# Reading a nanobody's interface with a BrnT toxin

The starting design is a nanobody modelled against a bacterial BrnT family toxin, using mainly its CDR2 and CDR3 loops.

Target: MRKHGVDFADAATIFDDPLAVTVPDEGTEESRFVTIGSDAQARVLVVVYVWRDVRIRIISARRASRSEWRQYEG

Starting nanobody: DVQLVESGGGSVQAGGSLRLSCAASGKTDDITYYGWFRQAPGKEREGVAAGLVHGPFPYYADSVKGRFTVSLDNAENTVYLQMNSLKPEDTALYYCAAGPVDGSSEINLDKADYWGQGTQVTVSS

Numbering is sequential along each chain, rather than an antibody scheme. CDR2 covers the target's aromatic Phe15, Phe33, Tyr49 and Trp51. CDR3 runs along a target strand, making backbone hydrogen bonds with Val54, Ile56 and Ile58 and salt bridges with Arg55 and Arg57.

Every structure here, and every gain, loss or tie, is computed rather than measured. Each candidate is built from, and compared with, the current lead, initially the starting design.

## 1. What does G55L+P58N+Y59V do in CDR2?

It is predicted to bind worse. The binder's Leu55 reaches target Phe15, but Asn58 gives up proline's packing against target Phe33 and Trp51, and Val59 loses tyrosine's contacts with target Asp53 and Val54. The losses probably outweigh the gain.

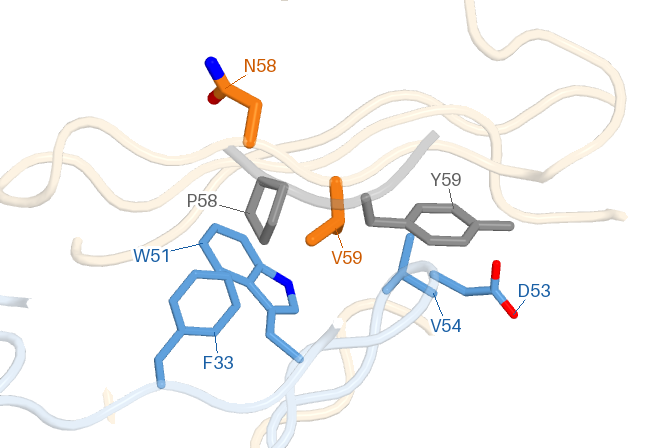
Y59V and P58N beside target Phe33, Trp51 and Asp53, with old side chains gray, new ones orange and target residues blue. Throughout, dashed lines are the polar contacts of just the one model drawn; the description keeps to bonds found in a majority of the models.

## 2. How does T32H+G51M+S105Y fare?

This candidate underperforms in silico. In CDR1, His32 keeps the hydrogen bond to target Asp16 but leaves Phe15, while CDR2's Met51 only grazes target Trp51, as glycine does. In CDR3, Tyr105 bonds to target Arg57 but loses the backbone bond to Ile58. No swap can be blamed alone.

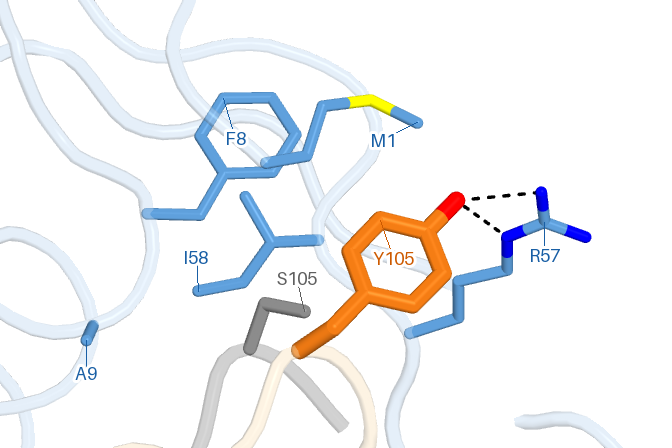
S105Y near target Phe8, Arg57 and Ile58.

## 3. What follows from V101I+G103A+L109Q in CDR3?

These swaps are expected to reduce affinity. Ile101 adds contact with target Phe15, and Ala103 stays peripheral. Polar Gln109 loses leucine's packing against target Trp51 and Val54 and its backbone bond to Val54, a plausible cause.

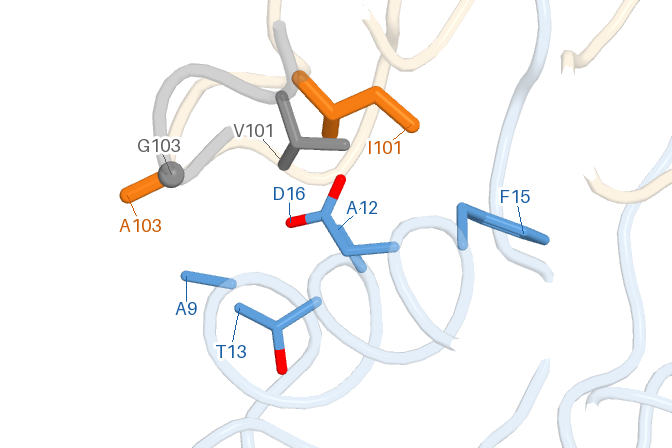
V101I and G103A near target Ala9, Ala12 and Phe15.

## 4. Does N108F make a difference?

It is predicted to be harmless, without displacing the current lead. Both side chains rest against target Arg55, so this CDR3 position seems tolerant.

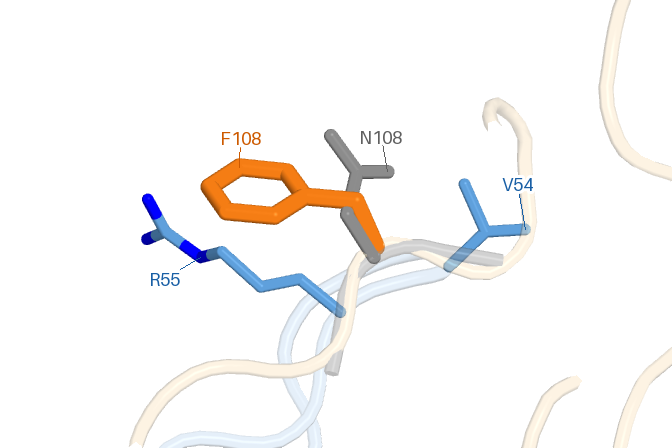
N108F beside target Val54 and Arg55.

## 5. What about H54Y in CDR2?

Predicted binding is about the same, so histidine stays. Either ring lies against target Asp16, Asp17 and Pro18, suggesting that tyrosine offers nothing new.

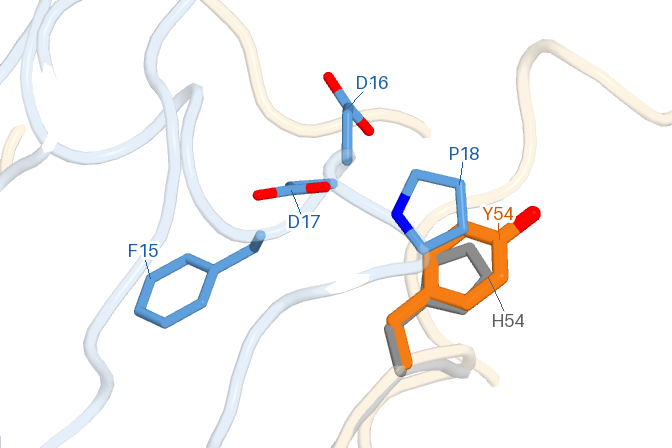
H54Y beside target Asp16, Asp17 and Pro18.

## 6. What is the effect of G103W?

The swap is predicted to be harmful. Glycine hardly reaches target Ala9, and tryptophan only brushes Ala9 and Asp10. The contacts explain little, though CDR3 may need glycine's flexibility.

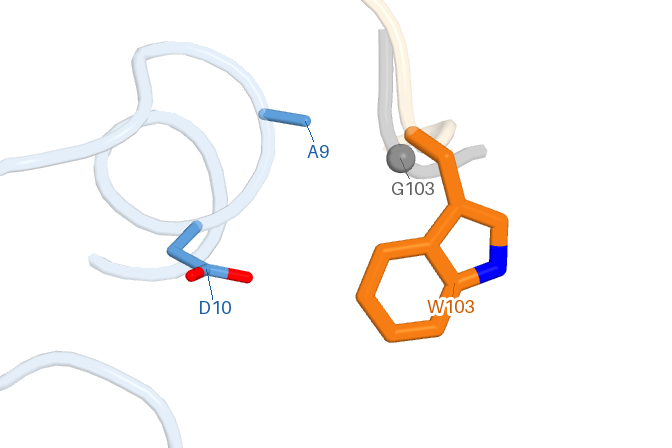
G103W near target Ala9 and Asp10.

## 7. How does P58T compare?

It is predicted to bind worse. Proline sits against target Phe33 and Trp51, whereas threonine finds no lasting partner, and the binder's Ser105 loses its backbone bond to target Ile58. Proline may supply both nonpolar surface and loop shape.

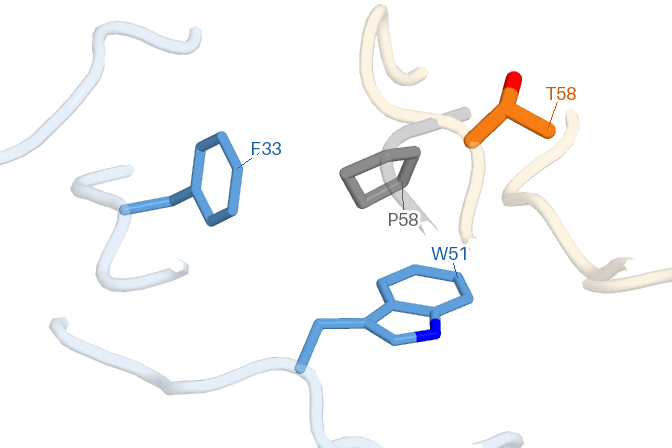
P58T beside target Phe33 and Trp51.

## 8. What happens with T32Y+V101Y+N108Q?

The combination is expected to reduce affinity sharply. The binder's Tyr32 loses threonine's hydrogen bond to target Asp16, although Tyr101 adds contact with target Ala9 and Gln108 bonds to target Arg55. Bulky rings may fit poorly against the target helix, but the contacts do not explain so large a drop.

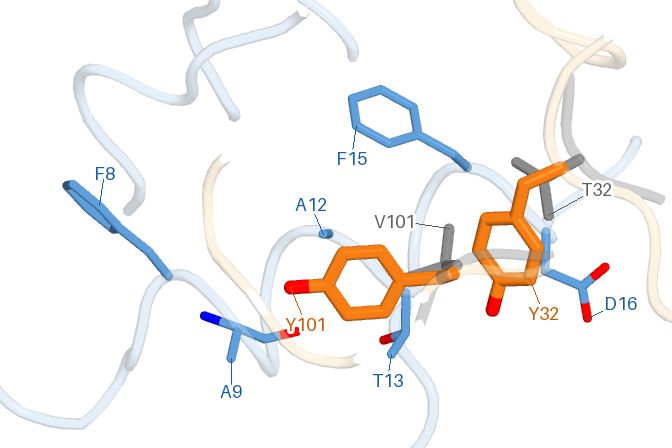
V101Y and T32Y near target Ala9, Ala12, Phe15 and Asp16.

## 9. Where does H54L+P58Y+G103L land?

It underperforms badly in silico. The swaps replace a ring lying on target Asp16 through Pro18, the proline on target Phe33 and Trp51, and a flexible glycine. The nanobody cannot be placed reliably, so its new contacts are unknown.

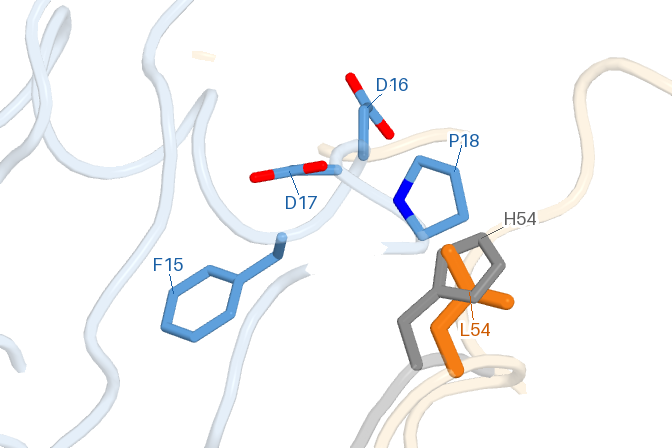
H54L with target Asp16, Asp17 and Pro18.

## 10. How does CDR3 take V101W+S105Y+E106M?

The set is predicted to be harmful. Trp101 gains target Phe15 and Ile56, and Tyr105 preserves serine's contacts. However, neutral Met106 forfeits the salt bridges to target Arg55 and Arg57, which extra packing may not repay.

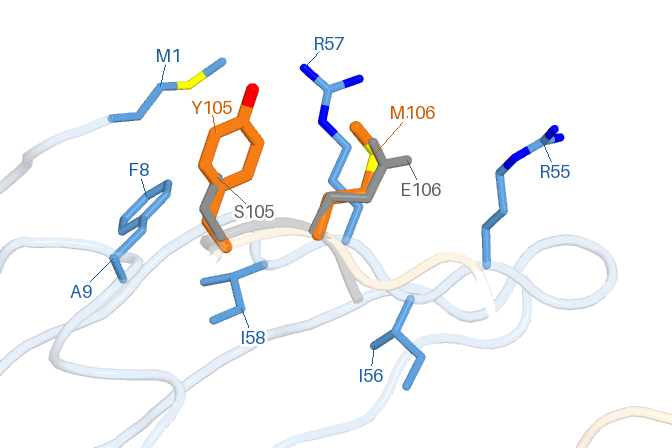
S105Y and E106M near target Phe8, Arg55 and Arg57.

## 11. What comes of T32Y+P56A+I107L?

This candidate is predicted to bind worse. The binder's Leu107 matches isoleucine's contacts with target Phe15 and Ile56, but Tyr32 leaves Phe15, and Ala56 loses target Thr22 and Phe33. The binder's Pro58 also loses its packing, suggesting a shifted CDR2.

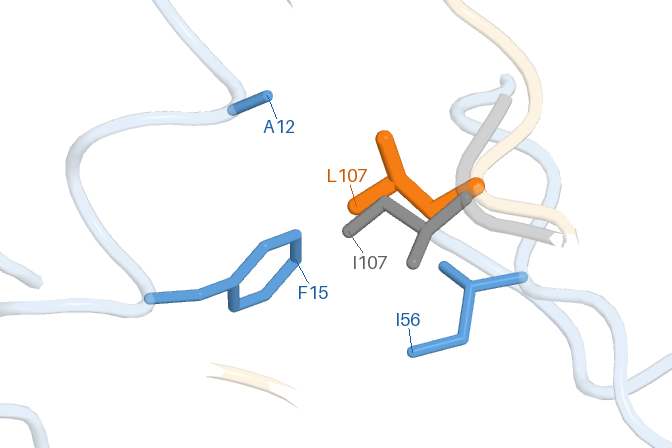
I107L beside target Phe15 and Ile56.

## 12. What does E106W do alone?

It is expected to reduce affinity. Glutamate pairs with target Arg55 and Arg57, whereas tryptophan merely skims Ile56. This isolated swap suggests that the negative charge matters.

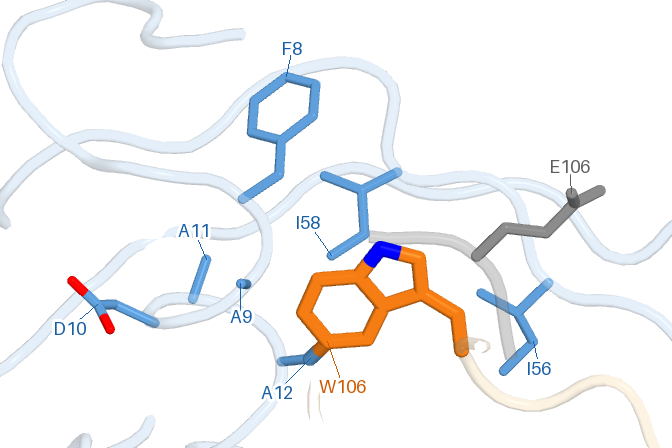
E106W near target Phe8, Ile56 and Ile58.

## 13. Does Y59F matter?

Predicted affinity hardly moves, and tyrosine is retained. Phenylalanine loses the hydrogen bond to target Asp53 but still covers Trp51, Asp53 and Val54, so the ring appears more important than its hydroxyl.

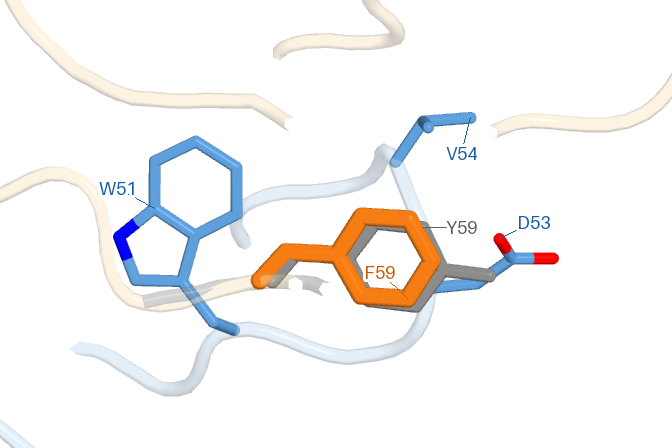
Y59F beside target Trp51, Asp53 and Val54.

## 14. How does G55N+F57Y+V101I fare?

It outperforms in silico and becomes the current lead. Where glycine offers little, the binder's Asn55 hydrogen-bonds to target Thr22 and Tyr49. Tyr57, replacing a disengaged phenylalanine, takes over target Thr22 and Phe33 from the binder's Pro56, reaches target Pro24 and makes a backbone hydrogen bond to Trp51. Position 101 moves from target Ala12 to Thr13 and Asp16. The added CDR2 contacts plausibly help, but the swaps share the credit.

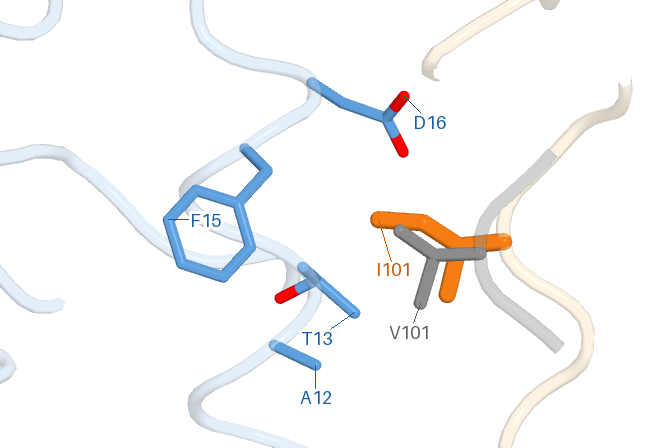
V101I near target Ala12, Thr13 and Asp16.

## 15. What happens with N55H?

The swap is predicted to be harmful. Histidine keeps the bond to target Thr22 and meets Phe15 and Thr35, but loses the bond to Tyr49. Asparagine's compact amide seems better suited to linking both hydroxyls.

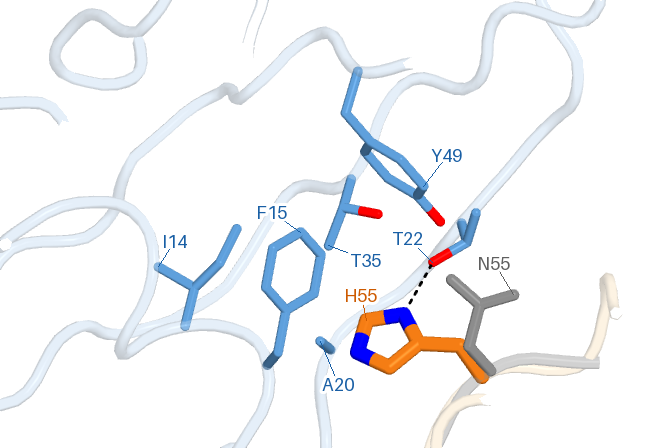
N55H among target Phe15, Thr22, Thr35 and Tyr49.

## 16. What is the effect of L109V?

It is expected to enhance affinity and joins the current lead. Valine keeps the packing and backbone bond with target Val54 and restores contact with Trp51. Its branched shape favors strand conformations, which may steady this stretch of CDR3.

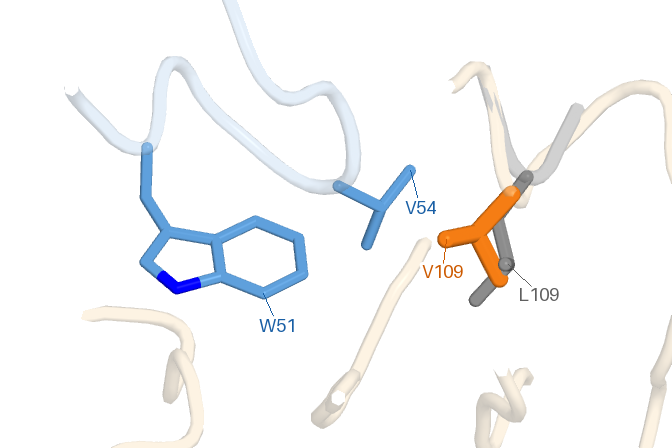
L109V beside target Trp51 and Val54.

## 17. How does N108R compare?

It ties in silico and is not adopted. Arginine still lies against target Arg55 but loses asparagine's bond to Arg57. The binder's Glu106 gains a salt bridge to target Arg55, perhaps compensating.

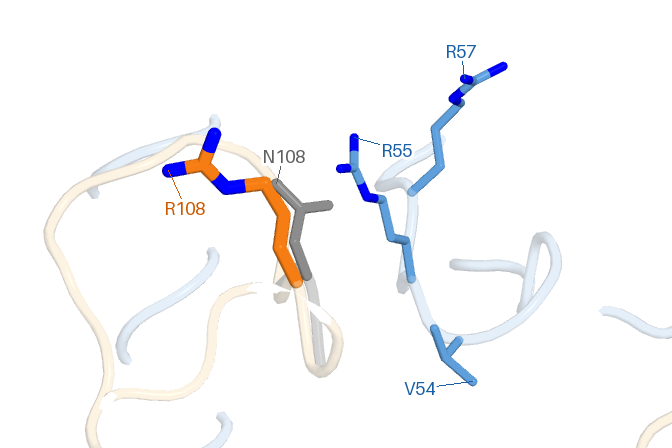
N108R near target Arg55 and Arg57.

## 18. What about S105A?

The swap is predicted to be harmless, and serine stays. Alanine keeps contact with target Phe8 and adds Ala9, suggesting that the hydroxyl is dispensable.

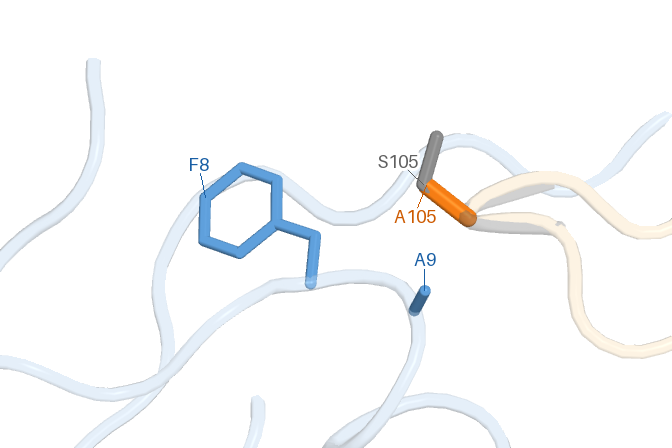
S105A beside target Phe8 and Ala9.

## 19. What follows from Y57L+S105I+D110T?

This candidate is predicted to bind far worse. The binder's Leu57 keeps its packing but loses the backbone bond to target Trp51, and Thr110 loses aspartate's salt bridge to target Arg55. Ile105 adds target Ala9, while the binder's Ile101 leaves target Thr13 and Asp16. Lost polar contacts may contribute, though no swap is isolated.

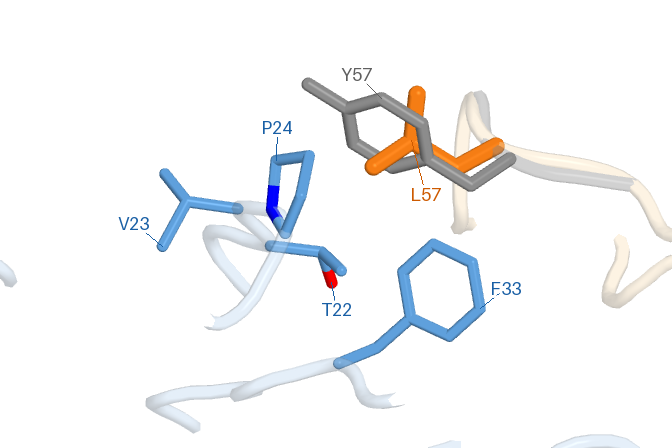
Y57L beside target Thr22, Val23, Pro24 and Phe33.

## The final design and what the target wants

The best design carries G55N+F57Y+V101I+L109V and is predicted to bind far better than the start, with a confidently modelled interface.

Final nanobody: DVQLVESGGGSVQAGGSLRLSCAASGKTDDITYYGWFRQAPGKEREGVAAGLVHNPYPYYADSVKGRFTVSLDNAENTVYLQMNSLKPEDTALYYCAAGPIDGSSEINVDKADYWGQGTQVTVSS

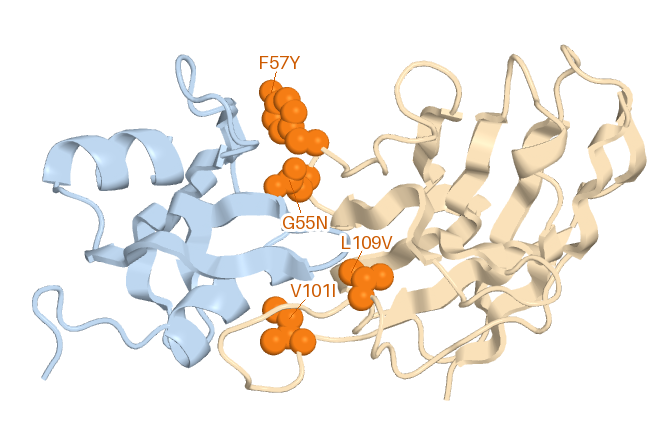
The final complex, with the target pale blue, the binder pale orange and the changed side chains as orange spheres.

In CDR2, the predictions favor a compact amide at 55 linking target Thr22 and Tyr49, and an aromatic ring at 59 against target Trp51. Tyrosine at 57, over target Pro24 and Phe33, is supported only in combination, as is CDR3's isoleucine at 101.

In CDR3, they favor backbone pairing through nonpolar Ile107 and Val109, with an acidic residue at 106, and possibly 110, facing the target's arginines. Binder positions 54 and 108 tolerate the single swaps tried, and 105 accepts alanine.

The predictions argue against bulk at binder position 103, replacing Pro58, or trading charge pairs and hydrogen bonds for more hydrophobic contact. Large side chains at 32 and 105 also warrant caution, though they are tested only alongside other swaps.